Substitutions in a minibinder against a GspG domain protein

The target is the type II secretion system protein GspG C-terminal domain-containing protein from an unclassified Hymenobacter.

Target sequence: MIPVWQWQDTTTKRRADTIIQQLTIYQKQHGHYPDSLEQLVPQQLTKVPSTAKGLLHGRPFIYKIHFHQPDSANALANQNYSIQYYSGTMVEASYDSRSRKWHYDD

Starting binder sequence: PSNKELMMIAYMVMDIVMNAIEDFEVMRKVRKYSKRELRKVLKKGGFKSLKDLKKFLKKLFKRVLKKFGKELSPEVKKLIRFLIKILSH

Folding the sequences together gives this model.
Amino acid sequence: MIPVWQWQDTTTKRRADTIIQQLTIYQKQHGHYPDSLEQLVPQQLTKVPSTAKGLLHGRPFIYKIHFHQPDSANALANQNYSIQYYSGTMVEASYDSRSRKWHYDD
Amino acid sequence: PSNKELMMIAYMVMDIVMNAIEDFEVMRKVRKYSKRELRKVLKKGGFKSLKDLKKFLKKLFKRVLKKFGKELSPEVKKLIRFLIKILSH
Repeated sequence: MIPVWQWQDTTTKRRADTIIQQLTIYQKQHGHYPDSLEQLVPQQLTKVPSTAKGLLHGRPFIYKIHFHQPDSANALANQNYSIQYYSGTMVEASYDSRSRKWHYDD
Repeated sequence: PSNKELMMIAYMVMDIVMNAIEDFEVMRKVRKYSKRELRKVLKKGGFKSLKDLKKFLKKLFKRVLKKFGKELSPEVKKLIRFLIKILSH
């Protein structure tokens, strides 16, 4: 593997971990996840980090909020999020907040 | 070249297109379609030669233009047409 691609992959995972940590803190403070990553700025992050993946500049992480059991009394407390990005060579990466695991769609 | 090497080349060429598509959801659609088409080739024993790989990629990119042309930027469509031209030589 080319060393620059290793750096891009390692850097992207580190930046994703930072976002994940801040989302956990936000959820503990507010009782729900933010609607967008920009809501972590400026209190928790100076800016939303991008991936290290892309040609001229890093592509953004794709953040989505999901409601599992939307009709439940605790819909906000039962929400989860995903973080996704294109990791290269026809692979997508996805983090799921419920499982707390990365999945690679190869 | 071996089938493994031909597969690596296919992924590298497809990756050029994926990295050019700015819209993530459009990229995802093209990626999934392209991988589905590649899996069909793998079920038939993979690529036999570089010529076989070029024929597959040329056909794939023509179909990508047909299926996703409305969702692709003019710049991405121009890149795909350029790749088809190169693959025809």

Every structure here is computed, so each effect on binding is a prediction and not a measurement.

Trial 1 is M18→P + S34→T. Binder M18 rests against target Y86 and M90, and its backbone hydrogen-bonds to target R59, while binder S34 only grazes M90. Is this variant at least as good as the working design, for now the starting sequence?

Prediction: No, it falls short. The model cannot place it reliably. Proline may distort the first helix, though the two substitutions are not tested apart.

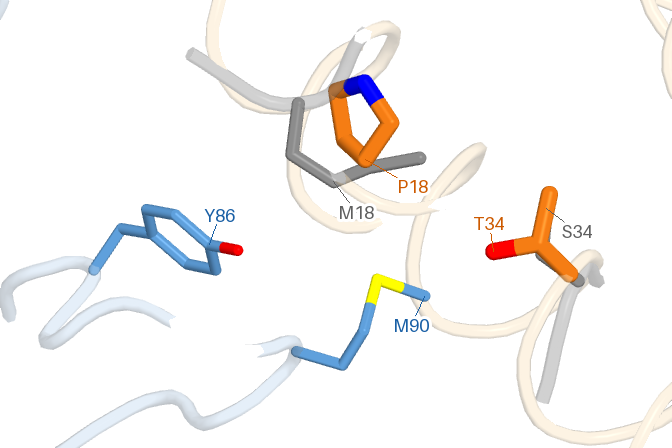
M18→P + S34→T overlaid on the earlier pose, with old side chains gray, new ones orange, and target Y86 and M90 blue. In every panel, a dashed line is a polar contact in that particular model; the text goes by what most predictions agree on, which may be fewer bonds.

Trial 2 is D15→I + F24→Y. Binder D15 hydrogen-bonds to target Y86 and the T89 backbone, and binder F24 lies against target I62 and Y85. Does the pair improve binding?

Prediction: No, it makes binding far worse. No dependable complex emerges. Isoleucine cannot form aspartate's hydrogen bonds, a plausible cost whatever the tyrosine does.

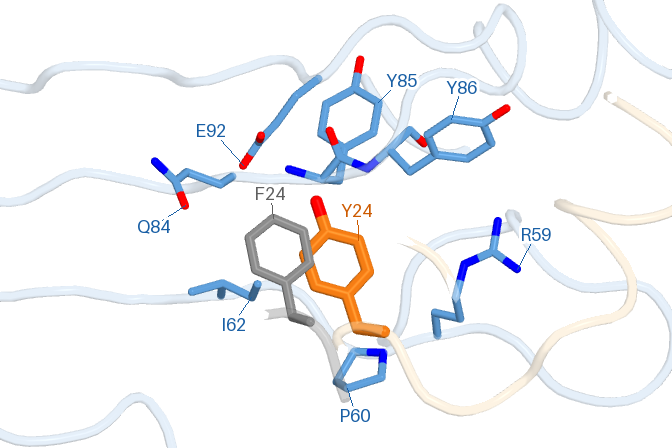
F24→Y with target I62, Q84, Y85 and Y86.

Trial 3 is D15→Y + R31→Y. Binder D15 bonds to target Y86 and T89, while binder R31 forms salt bridges with target E92 and D105. Does the modelled complex tighten or loosen?

Prediction: It loosens greatly. The binder's position becomes uncertain, perhaps because bulky rings disrupt polar contacts on both the first and second helices.

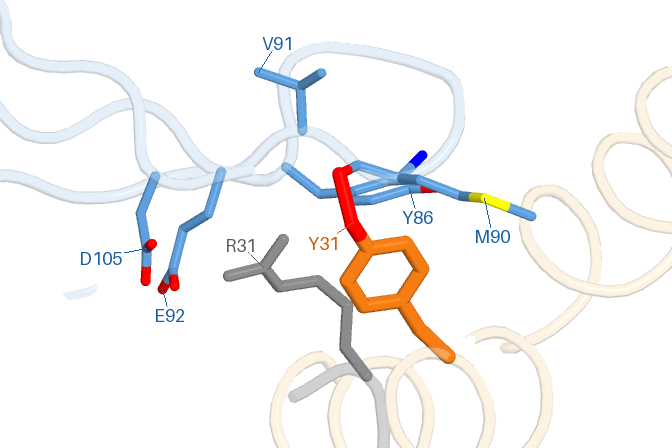
R31→Y with target M90, E92 and D105.

Trial 4 is D15→G + R28→Y. Alongside binder D15, the partner of target Y86, this changes binder R28, which hydrogen-bonds to target Q84 and pairs with E92 near the like-charged K64. Is affinity expected to increase?

Prediction: No, a large decrease is expected. There is no trustworthy structure, but glycine offers no side chain for bonding and tyrosine no charge for a salt bridge, so either could contribute.

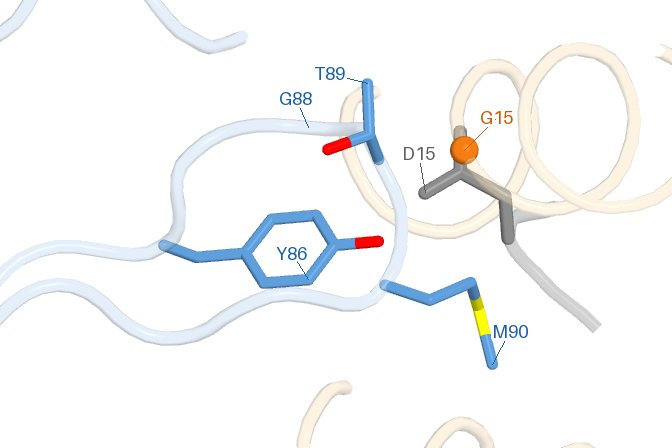
D15→G with target Y86, G88, T89 and M90.

Trial 5 is R31→T alone. Besides its salt bridges, binder R31 leans on target M90 and hydrogen-bonds to the backbone of M90 and D105. Briefly, what happens to binding?

Prediction: The substitution impairs it. The bound arrangement is unresolved. Threonine, short and branched near the backbone, may reach the target poorly and suit the second helix less well.

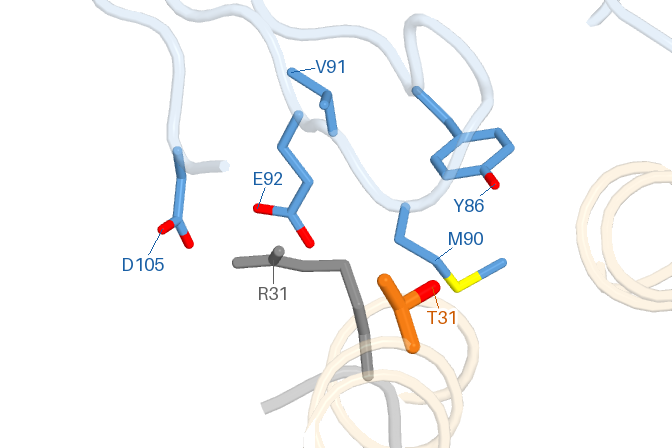
R31→T with target M90, E92 and D105.

Trial 6 is D15→N + R39→F. Binder D15 bonds to target Y86 and T89, whereas binder R39 hardly reaches target D106. Imagine only these changes to the working design: how would affinity compare?

Prediction: It would be lower. The model settles on no clear placement. Asparagine keeps aspartate's shape without its charge and may accept weaker hydrogen bonds, although the phenylalanine could also matter.

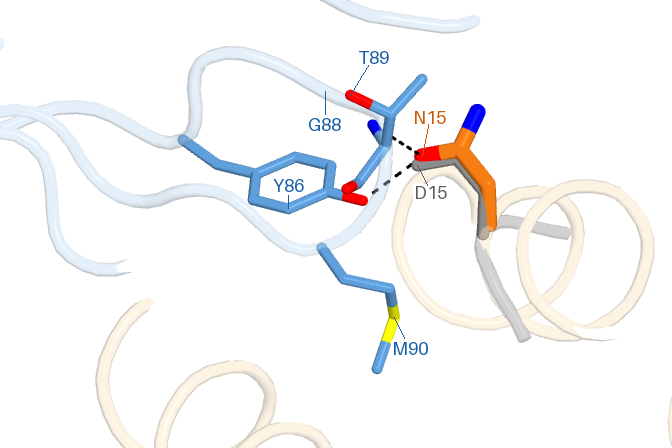
D15→N with target Y86, G88, T89 and M90.

Trial 7 is I21→V + R31→M. Binder I21, in the loop between the first two helices, bonds through its backbone to target R59, and binder R31 pairs with target E92 and D105. With the working design as the bar, does this variant clear it?

Prediction: Yes, it roughly matches it, but without a gain it is not carried forward. Binder V21 keeps the backbone bond, and M31 gives up the salt bridges while touching target Y86 and M90. Binder F24 newly meets target E92, and binder K35 bonds to the target M90 backbone. These contacts may offset the lost charge pairs.

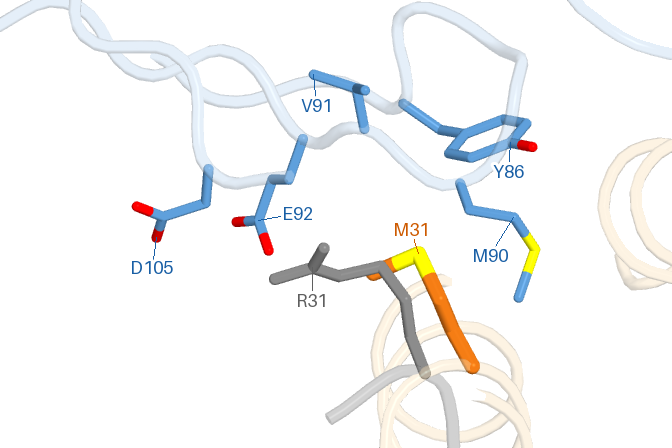
R31→M with target Y86, M90, E92 and D105.

Trial 8 is D15→Y + R31→K. The binder's aspartate bonds to target Y86 and T89, and its arginine to target M90, E92 and D105. Does this combination improve binding?

Prediction: No, it makes binding much worse. The model finds no convincing fit. Keeping a positive charge at binder position 31 does not rescue the variant, which casts suspicion on the tyrosine shared with trial 3.

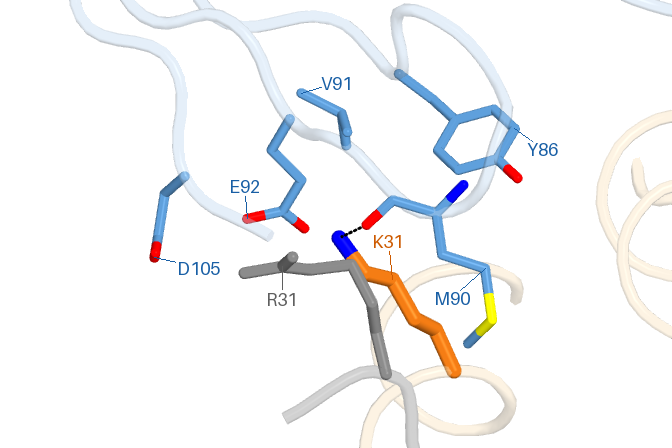
R31→K with target M90, E92 and D105.

Trial 9 is M14→F. Binder M14, on the first helix, sits against target M90. In the model, does this tighten or loosen the complex?

Prediction: It tightens the complex, and F14 enters the working design. The ring still meets target M90, while binder M18 loses that contact. Binder Y11 now reaches target T89, and binder N19 reaches target G54 and L55. A broad, rigid ring may cover the methionine better and slightly reseat the helix.

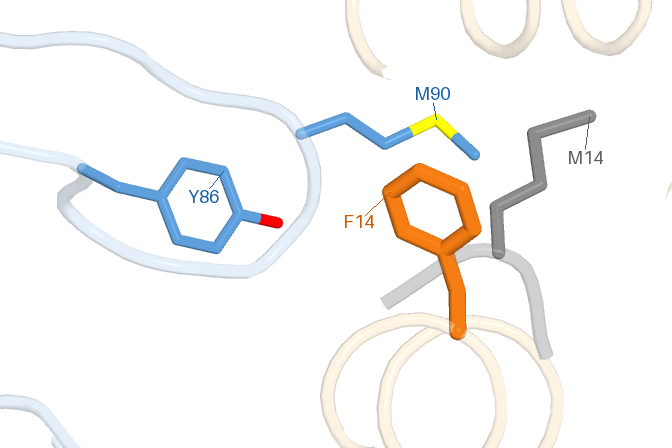
M14→F with target Y86 and M90.

Trial 10 is M18→K. Binder M18 lies against the ring of target Y86. Should we expect affinity to rise?

Prediction: No, a steep fall is expected. The new contacts cannot be read reliably, but burying a charge at a largely nonpolar contact is probably costly.

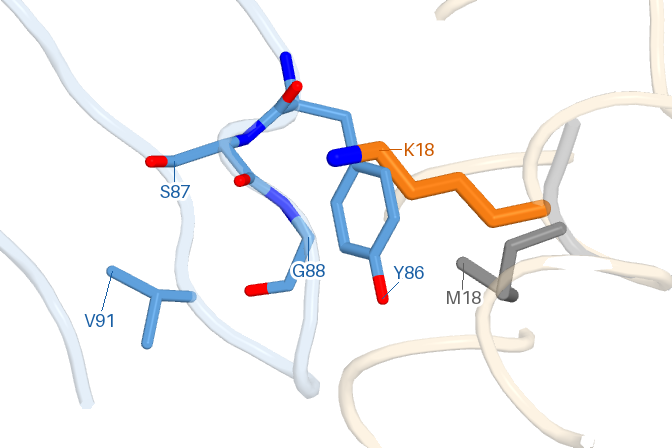
M18→K overlaid on the earlier pose, with target Y86, S87, G88 and V91.

Trial 11 is D15→N + I21→V. Binder D15 touches target Y86 and G88 and bonds to Y86 and the T89 backbone, while binder I21 bonds to target R59. In short, what is the effect on binding?

Prediction: The pair impairs it severely. Binder V21 keeps its backbone bond, but N15 retains only the hydrogen bond to target Y86. Since valine is tolerated in trial 7, the lost hold on the target's G88 and T89 is the likelier cause.

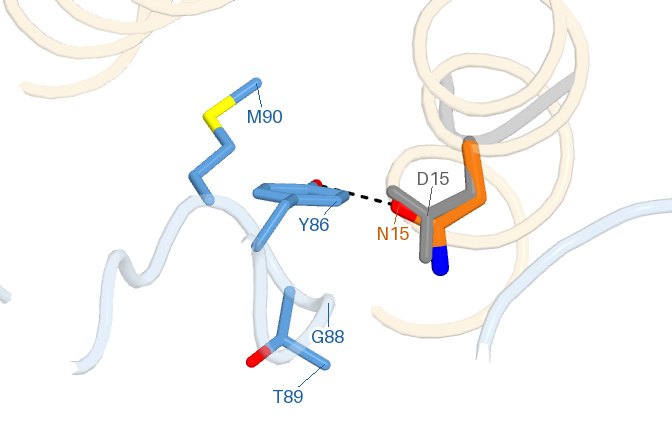
D15→N beside target Y86, G88 and T89.

Trial 12 is M8→T + R31→N. Binder M8 just brushes target W5, and binder R31 spans target Y86, M90, E92 and D105. Picture the working design with only these changes: how would its affinity compare?

Prediction: It would be higher, and both substitutions are kept. Binder T8 still only skims target W5. Binder N31 loses the salt bridges but holds target M90 by contact and a backbone hydrogen bond, and binder K35 gains a bond to that backbone too. A compact amide may leave room for the lysine, but neither substitution can take sole credit.

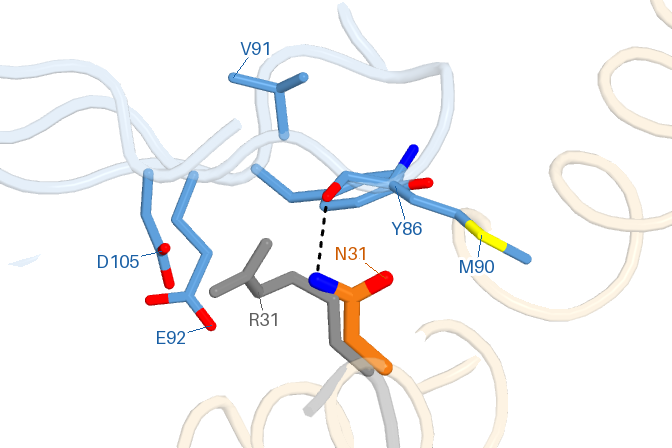
R31→N with target M90, E92 and D105.

Trial 13 is M27→L + V76→A. Binder M27, on the second helix, touches target Y86, while binder V76, on the fourth, has no lasting target contact. Is this variant at least as good as the working design?

Prediction: Yes, it surpasses it and becomes the working design. Binder L27 stays against target Y86, binder N31 gains a hydrogen bond to target E92, and binder R28 loses its bond to target Q84. Leucine may fit the ring more snugly, or alanine may act through the fold; the contacts do not decide it.

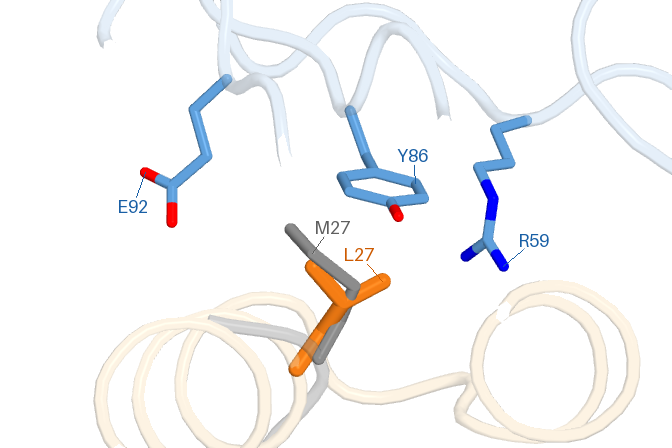
M27→L with target R59, Y86 and E92.

Trial 14 is D15→V + M18→V. Both binder residues touch target Y86, and D15 also hydrogen-bonds to it. Do the two valines improve binding?

Prediction: No, they make it far worse. No clear binding mode remains. Valine cannot supply aspartate's bonds or methionine's reach, and two such branched residues may also weaken the helix.

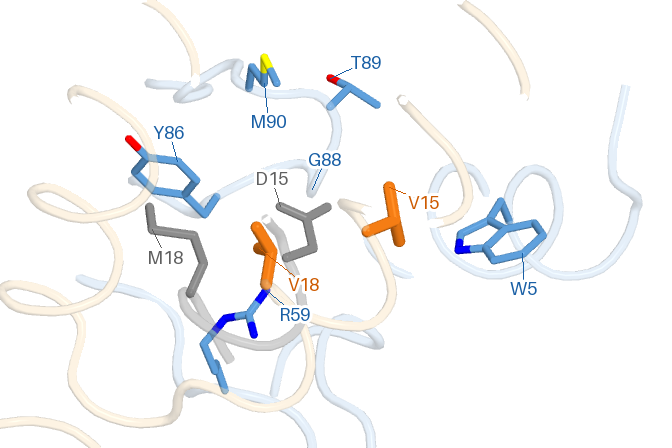
D15→V + M18→V with target R59, Y86, G88 and T89.

Trial 15 is D15→L alone. Binder D15 nestles against target Y86 and G88 and bonds to Y86 and T89. Does the computed complex become tighter or looser?

Prediction: It becomes much looser, with no reliable placement. This isolates position 15. Leucine is close to aspartate in size, so the loss of charge and hydrogen bonding is the likely reason.

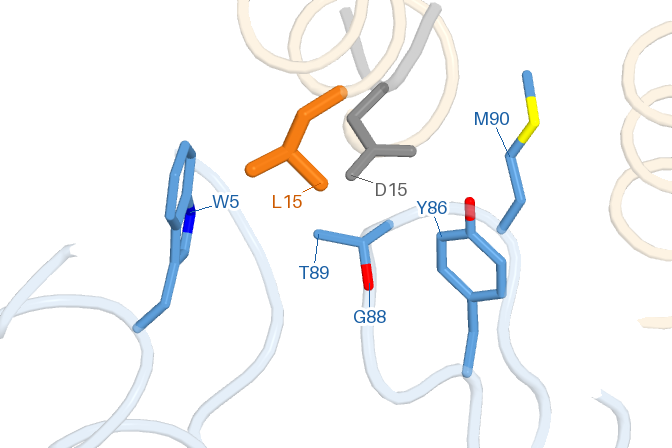
D15→L with target W5, Y86, G88 and T89.

Trial 16 is Y11→S + E25→T. Binder Y11 covers target T89 and M90, and binder E25 forms a salt bridge with target K64. Is a gain in affinity expected?

Prediction: No, a large loss is expected. Binder S11 touches only target T89, and binder T25 has no steady partner. Binder L27 gains contact with target R59, and binder R39 bonds to the target D106 backbone, apparently too little compensation. The missing ring, the missing salt bridge or both could be responsible.

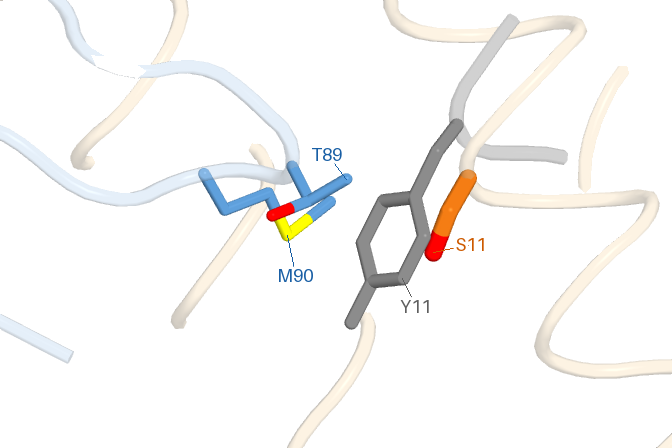
Y11→S with target T89 and M90.

Trial 17 is M18→L + N31→R. Binder M18 touches target Y86 and bonds through its backbone to target R59, while binder N31 bonds to target M90 and E92. Briefly, what does this do to binding?

Prediction: It has little effect, and the working design stays. Binder L18 still meets target Y86, the backbone bond to R59 passes to binder N19, and binder R31 regains the salt bridge with target D105. Binder N19 and F24 gain packing against target Y86 as D15 loses it, and binder L38 leaves target M90. Gains and losses appear to cancel.

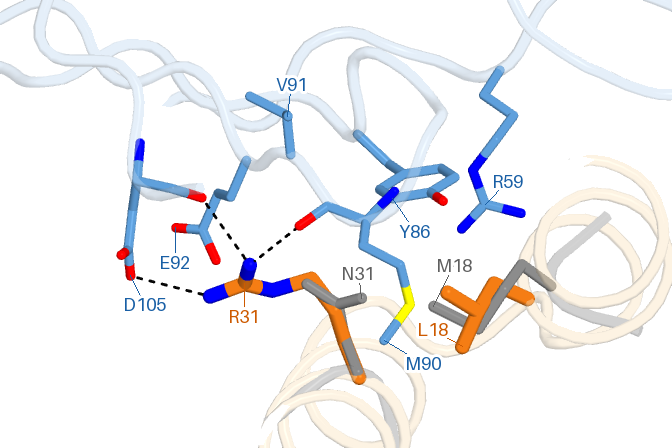
M18→L + N31→R with target R59, Y86, M90 and D105.

Trial 18 is N31→D. Binder N31 hydrogen-bonds to target E92 and the M90 backbone. Suppose only this differs from the working design: how would affinity compare?

Prediction: It would be far lower. The complex is no longer well defined. Aspartate lacks the amide's hydrogen-bond donor and is probably repelled by target E92 and D105.

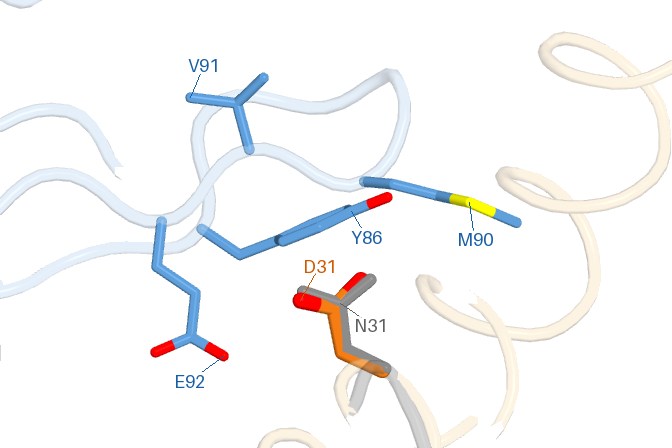
N31→D overlaid on the earlier pose, with target Y86, M90, V91 and E92.

The best design overall comes from trial 13. It carries M8→T + M14→F + M27→L + R31→N + V76→A, has a confidently modelled interface, and is predicted to bind far better than the start.

Final binder sequence: PSNKELMTIAYMVFDIVMNAIEDFEVLRKVNKYSKRELRKVLKKGGFKSLKDLKKFLKKLFKRVLKKFGKELSPEAKKLIRFLIKILSH

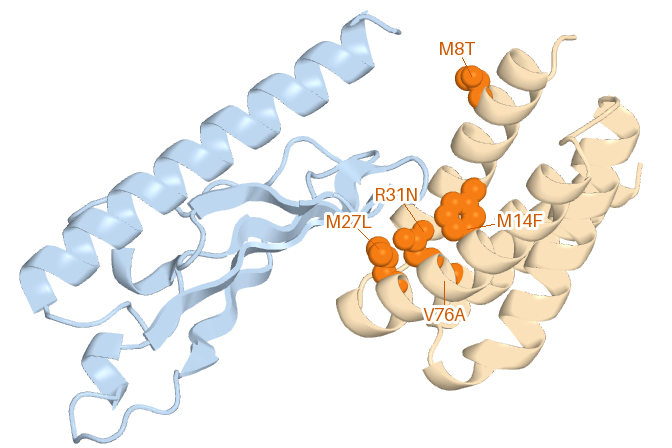
The whole final complex, with the target pale blue, the binder pale orange, and side chains that differ from the start as orange spheres.

What, then, does this target want from a binder? The predictions most consistently favor aspartate at binder position 15, bonded to target Y86 and the T89 backbone. Every variant that replaces it fares worse, although only leucine is tested alone. Around it they favor nonpolar cover, with binder Y11 and F14 over target M90, and binder M18 and L27 against target Y86. Of the substitutions kept, only F14 shows a benefit by itself.

At binder position 31, asparagine, arginine and methionine all appear in well-performing designs and all reach target M90, so a salt bridge there seems optional. The best design also keeps binder F24 against target I62 and Y85, and pairs binder E25, R28 and K35 with target K64, E92 and D105 respectively, though none of these is tested separately. The predictions argue against threonine or aspartate at 31, against lysine and probably proline at 18, and against giving up Y11 and E25 together.